Student: The target is a TIGR02266 family protein from a Deltaproteobacteria bacterium, possibly just one domain: MPGLEQRQHPRFQTRIFGVFAADIDVNETEMLMTNLSLGGAFVRTDEPAPPGSTVTLRFYLPTEDTPVSVIGEVVWWRPSAEQGEPGMGVKFVQGRQEDFEKLKHYITLLVEQELFHDKT

The starting design is a 94-residue minibinder: SERERIIEAFQIVQRAYFEYRQENPGLRLSNEELGERIGEEVIQRVRRRLRISLEELVALGRRAAISRLFRYLREVEGFDFFRAIFERAARLAQ

Co-folded model of the target and the binder:
Amino acid sequence: MPGLEQRQHPRFQTRIFGVFAADIDVNETEMLMTNLSLGGAFVRTDEPAPPGSTVTLRFYLPTEDTPVSVIGEVVWWRPSAEQGEPGMGVKFVQGRQEDFEKLKHYITLLVEQELFHDKT
Amino acid sequence: SERERIIEAFQIVQRAYFEYRQENPGLRLSNEELGERIGEEVIQRVRRRLRISLEELVALGRRAAISRLFRYLREVEGFDFFRAIFERAARLAQ
């Protein structure tokens, strides 16, 4: 059975608060991260950045005392509320290993929580 | 900044909420009941981290309620408990 696809990072429906700053803008803007994985998230915000932008994300996991910081690239966006919740799809492209370890820890807990919840 | 202080307060409350739920799987306490159990401890954690008085914490909660942050925070798990903590702080400050 050749050609089996490797499983990508699983995605979880989350609501994680944070802020972001786009490329040349030093102002941080509020956001809510949903559909989270180790590789990316949907970032809900009234002020999304256009595709191709680099963003610095800083978000707060309930398992950590300090925020997670990662650099992402905007791969698609929903700039207007007329098309649903405004926001942007972000691919995580760079960050400190300790920050990705915090994210992995949180995702591991979500996996365990789903397995526990599915048991009677 | 005031925004950062509100965020830090929320983080502390959310962490306490999450930890309690993880340590007590299957318990389904209302936010009021949880506030009775751990609310004063959570208030003291926030005050210690931010280095503010109880009266300053109550004022911070009132400003948080009218801030743009509220639109985002209200969707995060633990938000109702976060509101309950500020309501409890206000009662203690009377």
């Amino acid at each position: 059975m050749p050609g089996l696809e490797q499983r990508q990072h699983p995605r979880f429906q989350t609501r994680i608060f944070g802020v972001f700053a786009a490329d040349i803008d030093v102002n941080e803007t509020e956001m809510l991260m949903t559909n989270l994985s180790l590789g990316g998230a949907f970032v809900r915000t009234d002020e999304p950045a256009p595709p191709g932008s680099t963003v610095t994300l800083r978000f707060y996991l309930p398992t950590e005392d300090t925020p997670v910081s990662v650099i992402g690239e905007v791969v698609w966006w929903r700039p207007s509320a007329e098309q649903g919740e405004p926001g942007m799809g972000v691919k995580f492209v760079q960050g400190r290993q300790e920050d990705f370890e915090k994210l992995k820890h949180y995702i591991t807990l979500l996996v365990e929580q789903e397995l526990f919840h599915d048991k009677t | 900044s005031e925004r950062e202080r509100i965020i830090e307060a929320f983080q502390i409350v959310q962490r306490a909420y999450f930890e309690y739920r993880q340590e007590n799987p299957g318990l389904r306490l209302s936010n009021e009941e949880l506030g009775e159990r751990i609310g004063e401890e959570v208030i003291q954690r926030v005050r210690r981290r931010l280095r503010i008085s109880l009266e300053e914490l109550v004022a911070l909660g009132r400003r948080a309620a009218i801030s743009r942050l509220f639109r985002y925070l209200r969707e995060v798990e633990g938000f109702d408990f976060f509101r309950a903590i500020f309501e409890r702080a206000a009662r203690l400050a009377q």

Where do they meet?

Tutor: The binder's helix 1 lies against the target's strand residues Phe17 and Tyr60 and the loop from Pro62 to Asp65. Helix 4 also reaches Phe17, along with Glu30, Leu32 and the stretch from Arg44 to Glu47. Every structure and outcome here is computed, with no experiment behind it.

Student: For the first round, should I prioritize R15F+R21K?

Tutor: Yes, predicted binding rises, making this the current lead. In helix 1, binder Arg15 had a hydrogen bond to the backbone of target Pro62 and a salt bridge to Asp65. Phe15 gives those up and lies along Thr63, Glu64 and Asp65, while binder Gln14 gains a hydrogen bond to target Tyr60's backbone. Position 21 makes no lasting contact, so I suspect the ring suits this loop better than arginine.

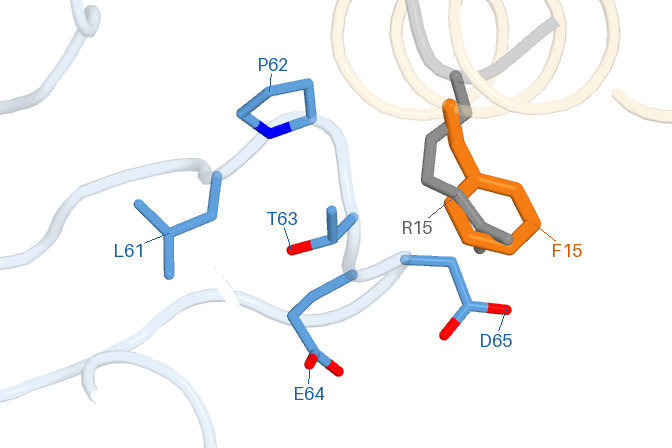
R15F beside target Leu61 to Asp65, with the old side chain gray, the new one orange and target residues blue. Each close-up shows one of several predicted models, with close polar atoms joined by dashes; the text goes by what most predictions agree on, which may be fewer bonds.

Student: What happens if we add Q11G+E19Q+Y20F?

Tutor: Predicted binding improves, and these substitutions join the current lead. Binder Gln11 rested against target Tyr60, Asp65 and Thr66, whereas glycine only grazes the area. Binder Phe10 now meets target Phe17, and positions 19 and 20 stay off the interface. Removing bulk may let helix 1 settle, but no substitution is isolated.

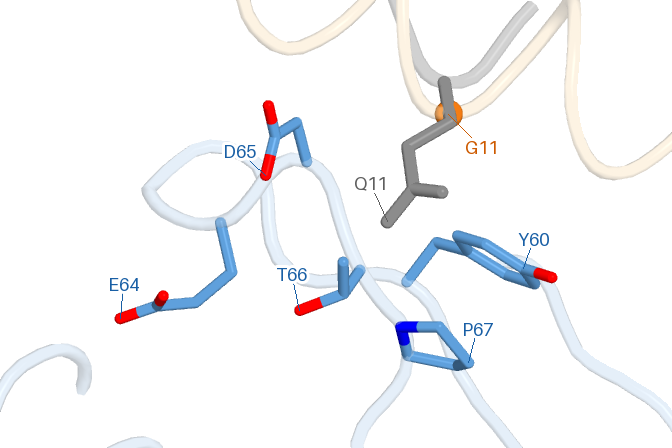
Q11G with target Tyr60 and Glu64 to Pro67.

Student: Is it true that I7E+F15A would leave binding unaffected?

Tutor: Yes, essentially, in the prediction, so the lead stays. Binder Glu7 keeps isoleucine's contacts with target Phe17 and Tyr60, adding a salt bridge to Arg58 and a hydrogen bond to Tyr60, but sits near the like-charged Glu28. Ala15 reaches only Asp65. Gains and losses may cancel.

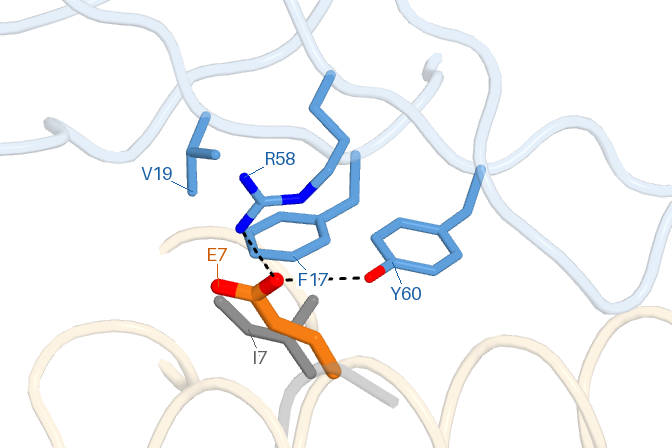
I7E with target Phe17, Val19, Arg58 and Tyr60.

Student: Should I prioritize R3S+F15R+R68L?

Tutor: No, predicted binding falls. Binder Ser3 loses arginine's links to target Glu28 and Glu30, and Leu68 in helix 4 loses salt bridges to Glu30 and Glu47. Arg15 still lies along the target loop. Taking positive charge away from this acidic patch is a plausible cause.

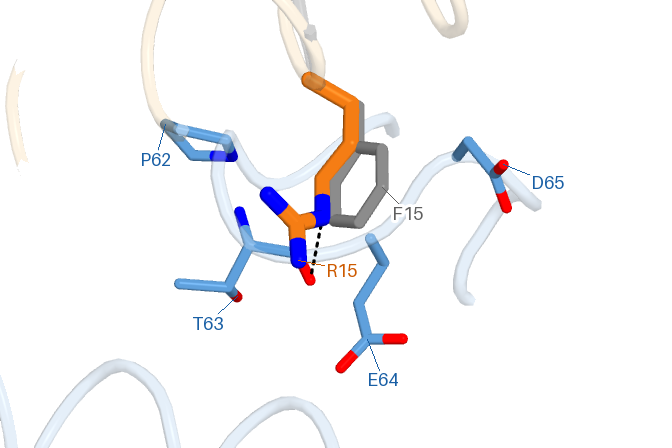
F15R with target Pro62 to Asp65.

Student: What happens with Q14R+F15R+L92E?

Tutor: Modelled binding gets much weaker. Binder Arg14 still touches target Pro62 but loses glutamine's hydrogen bond to the Tyr60 backbone. Arg15 pairs with Asp65 while leaving Thr63 and Glu64, and binder Phe10 comes off target Phe17. Position 92 makes no contact. The adjacent arginines may unsettle helix 1.

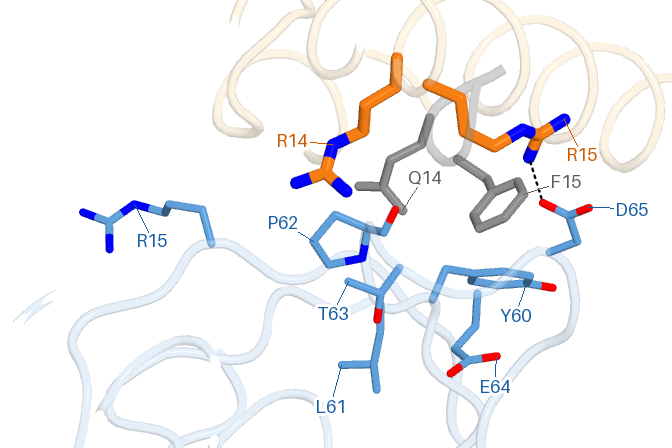
F15R and Q14R with target Arg15 and Tyr60 to Asp65.

Student: Would E4A+L73N leave binding unaffected?

Tutor: No, it is expected to drop. Binder Ala4 loses a salt bridge to target Arg58, though it also escapes Glu28's like charge. Asn73 still touches target Phe17, but a polar amide probably suits that ring less than leucine does. Binder Arg68 also loses its salt bridges.

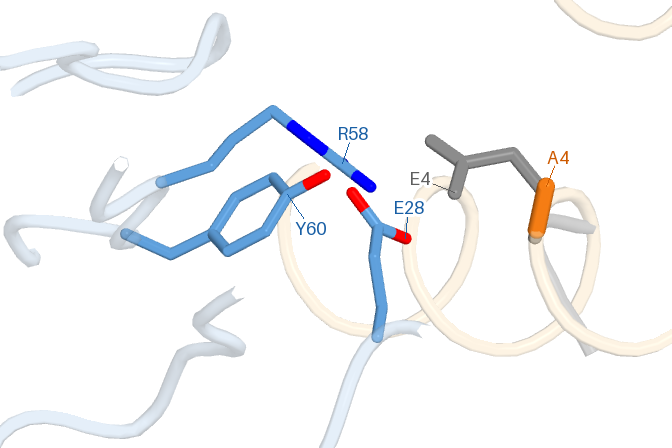
E4A with target Glu28, Arg58 and Tyr60.

Student: Is R3Q+R49S+V76A one to prioritize?

Tutor: No, predicted binding falls sharply. Binder Gln3 loses hold of target Glu28 and Glu30, and Ser49 in helix 2 loses the salt bridge to Asp65. Loop residue 76 only brushes the target as either valine or alanine. Binder Leu69 also leaves target Phe17. Lost charge pairing may contribute, though the blame can't be divided.

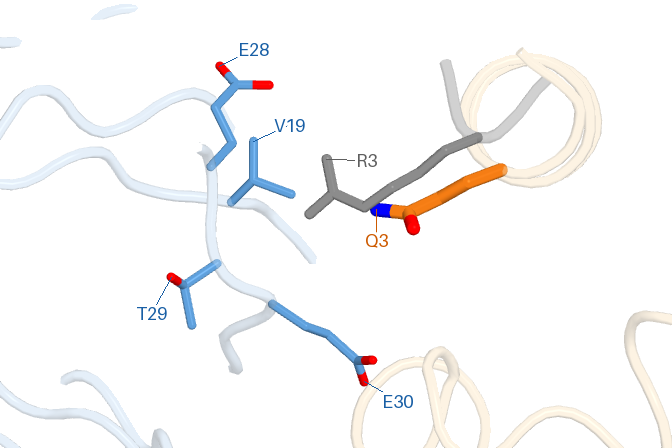
R3Q with target Val19 and Glu28 to Glu30.

Student: What happens if we go with R3N+R49K+Y72W?

Tutor: Predicted binding is roughly unchanged, so we keep the lead. Binder Trp72 covers target Phe17, Glu30, Leu32 and Thr45 as tyrosine did, trading Met31 and a hydrogen bond to Asp46's backbone for Arg44. Another large aromatic seems acceptable. Binder Asn3 and Lys49 lose the arginines' salt bridges, so those alone hardly explain the previous round's fall.

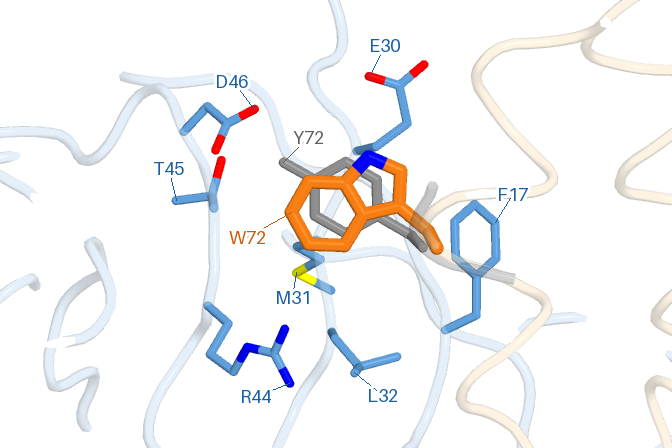
Y72W with target Phe17, Glu30 to Leu32 and Arg44 to Asp46.

Student: Is it true that Q14L+F18L+E75I makes no difference?

Tutor: No, predicted binding drops steeply, and no reliable pose emerges. In the lead, binder Gln14 bonds to target Tyr60's backbone, Phe18 rests on Pro62, and Glu75 in helix 4 pairs with target Arg15 and Arg44 while touching Leu32. Leucine and isoleucine side chains can't make those polar links, which may be the problem.

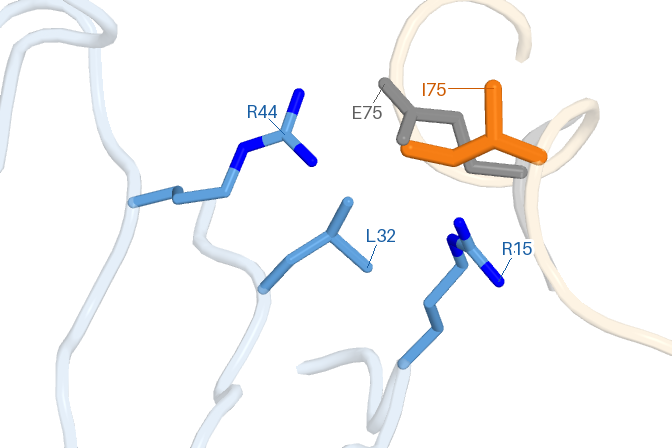
E75I with target Arg15, Leu32 and Arg44.

Student: Should I prioritize E4V+G11K+Y72E?

Tutor: No, predicted binding is far weaker, and the binder's placement is too uncertain to read new contacts. Binder Glu72 would replace a broadly packed ring with a negative charge near target Glu30 and Asp46. Lys11 might crowd the target loop, and Val4 cannot pair with Arg58. These are only inferences from the lead's structure.

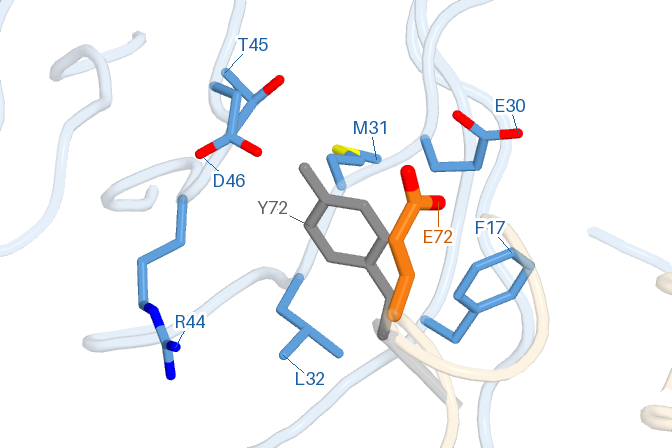
Y72E laid onto the earlier design's pose, with target Phe17, Glu30 to Leu32 and Arg44 to Asp46.

Student: What happens with R71V+V76Y?

Tutor: Computed binding gets much weaker. Binder Val71 loses arginine's salt bridge to target Asp46. Val76 sat lightly against target Arg15, Phe17 and Leu32, and the larger tyrosine finds no stable contact. Either the lost charge or a poor fit for the ring could be responsible.

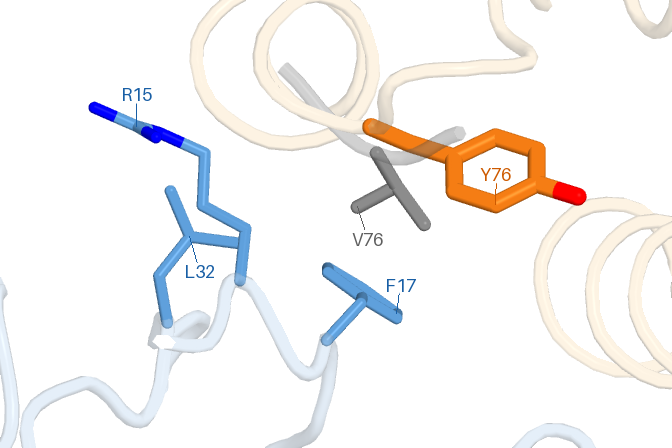
V76Y with target Arg15, Phe17 and Leu32.

Student: Would R3F+E4Y leave binding unaffected?

Tutor: Yes, essentially, according to the prediction, and the lead stands. Binder Phe3 exchanges contacts with target Glu28 and Glu30 for packing against Val19. Tyr4 gives up Arg58 but hydrogen-bonds to Glu28, where glutamate faced a like charge. This end of helix 1 appears to accept quite different chemistry.

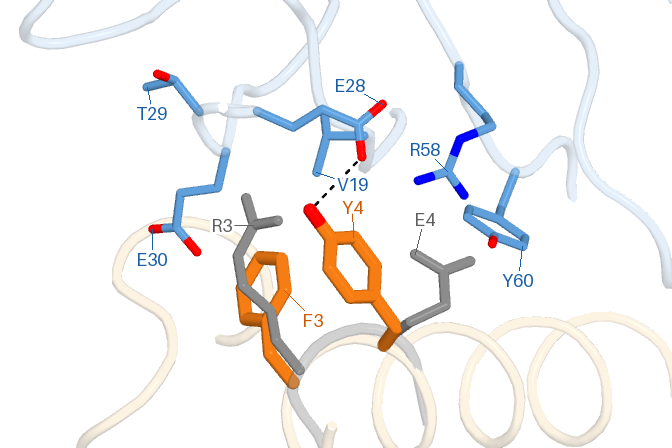
R3F and E4Y with target Val19, Glu28 to Glu30, Arg58 and Tyr60.

Student: Does Q14Y+R68A+E75D deserve priority?

Tutor: No, predicted binding falls. Binder Tyr14 lies against target Leu61 and Pro62 but lacks the bond to Tyr60's backbone. Ala68 abandons Glu30 and Glu47. The shorter Asp75 keeps target Arg44 but no longer reaches Arg15 or Leu32. Any of these losses could matter.

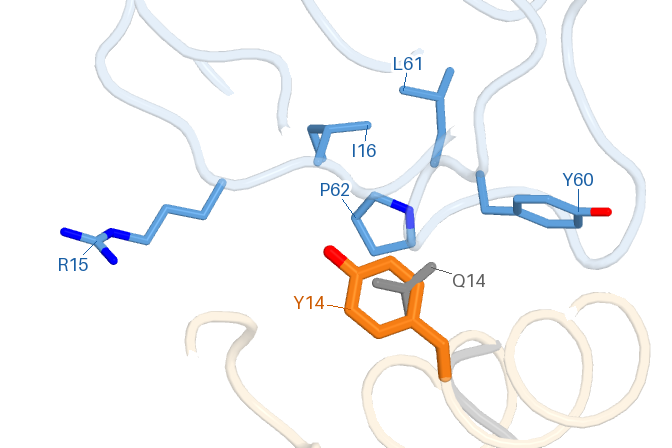
Q14Y with target Arg15, Ile16 and Tyr60 to Pro62.

Student: What happens if we choose E4K+F18H+L69M?

Tutor: Nothing much in predicted binding, so none is carried forward. Binder His18 keeps a ring on target Pro62 and adds Thr63, while Met69 touches Phe17 and Glu30 as leucine did. Lys4 loses the pairing with Arg58, which suggests that salt bridge is dispensable.

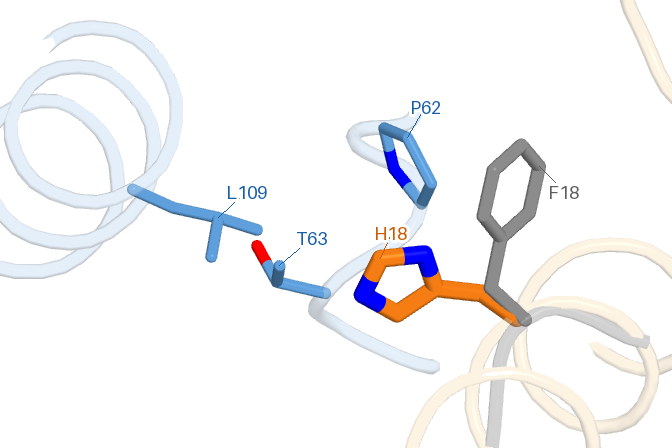
F18H with target Pro62, Thr63 and Leu109.

Student: Is it true that F15A+E75D+V76A leaves binding alone?

Tutor: No, predicted binding drops a long way. Binder Ala15 retains only target Asp65, Asp75 again holds Arg44 without Arg15 or Leu32, and Ala76 remains a glancing contact. F15A was tolerated alongside I7E, so suspicion falls on the shortened acid, though the combination may matter.

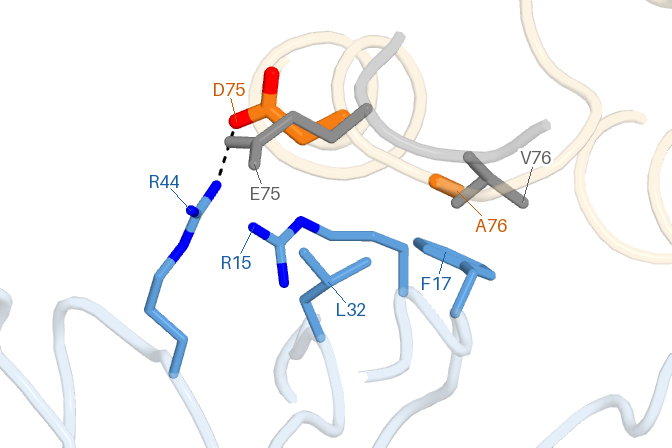
E75D and V76A with target Arg15, Phe17, Leu32 and Arg44.

Student: Should I prioritize I7M+V76A?

Tutor: There's no particular reason, as predicted binding is about the same. Binder Met7 keeps target Phe17 and Tyr60 and adds Val19, while Ala76 still just skims the surface. Binder Glu75 swaps its salt bridge with target Arg15 for a backbone hydrogen bond, so that pairing isn't indispensable. V76A seems tolerable here, which strengthens the case against E75D.

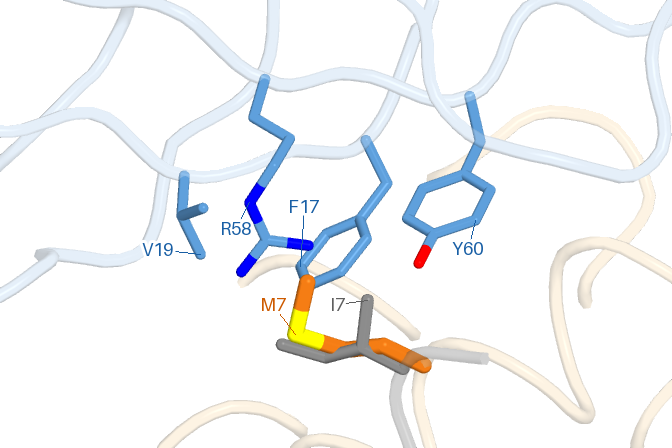
I7M with target Phe17, Val19, Arg58 and Tyr60.

Student: Which design comes out best overall?

Tutor: The lead from round two, carrying Q11G+R15F+E19Q+Y20F+R21K. It has a confidently modelled interface and is predicted to bind far better than the start: SERERIIEAFGIVQFAYFQFKQENPGLRLSNEELGERIGEEVIQRVRRRLRISLEELVALGRRAAISRLFRYLREVEGFDFFRAIFERAARLAQ

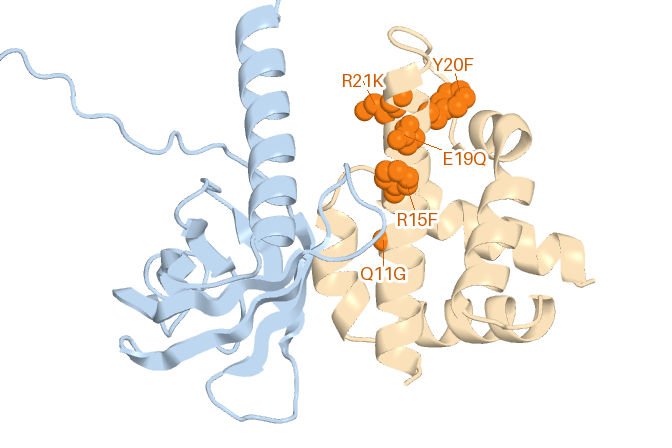
The whole final complex, with the target pale blue, the binder pale orange and side chains that differ from the start as orange spheres.

Student: So what does this target want from a binder?

Tutor: The predictions favor mostly hydrophobic cover for target Phe17, from binder positions 7, 10, 69, 72 and 73, with a large aromatic at 72. Around that, they favor matched charges: binder Arg68 and Arg71 facing target Glu30, Glu47 and Asp46, and a full-length glutamate at 75 reaching Arg44 and Leu32. Along the target's Tyr60 to Asp65 stretch, they favor glycine at 11, glutamine at 14, phenylalanine over arginine at 15, and a ring at 18. Binder positions 3, 4 and 7 look more forgiving.

They disfavor replacing Gln14 or Glu75, stripping the charge from 68 or 71, and putting an acid at 72, asparagine at 73 or tyrosine at 76. Since every round combines substitutions, each of these preferences remains an inference.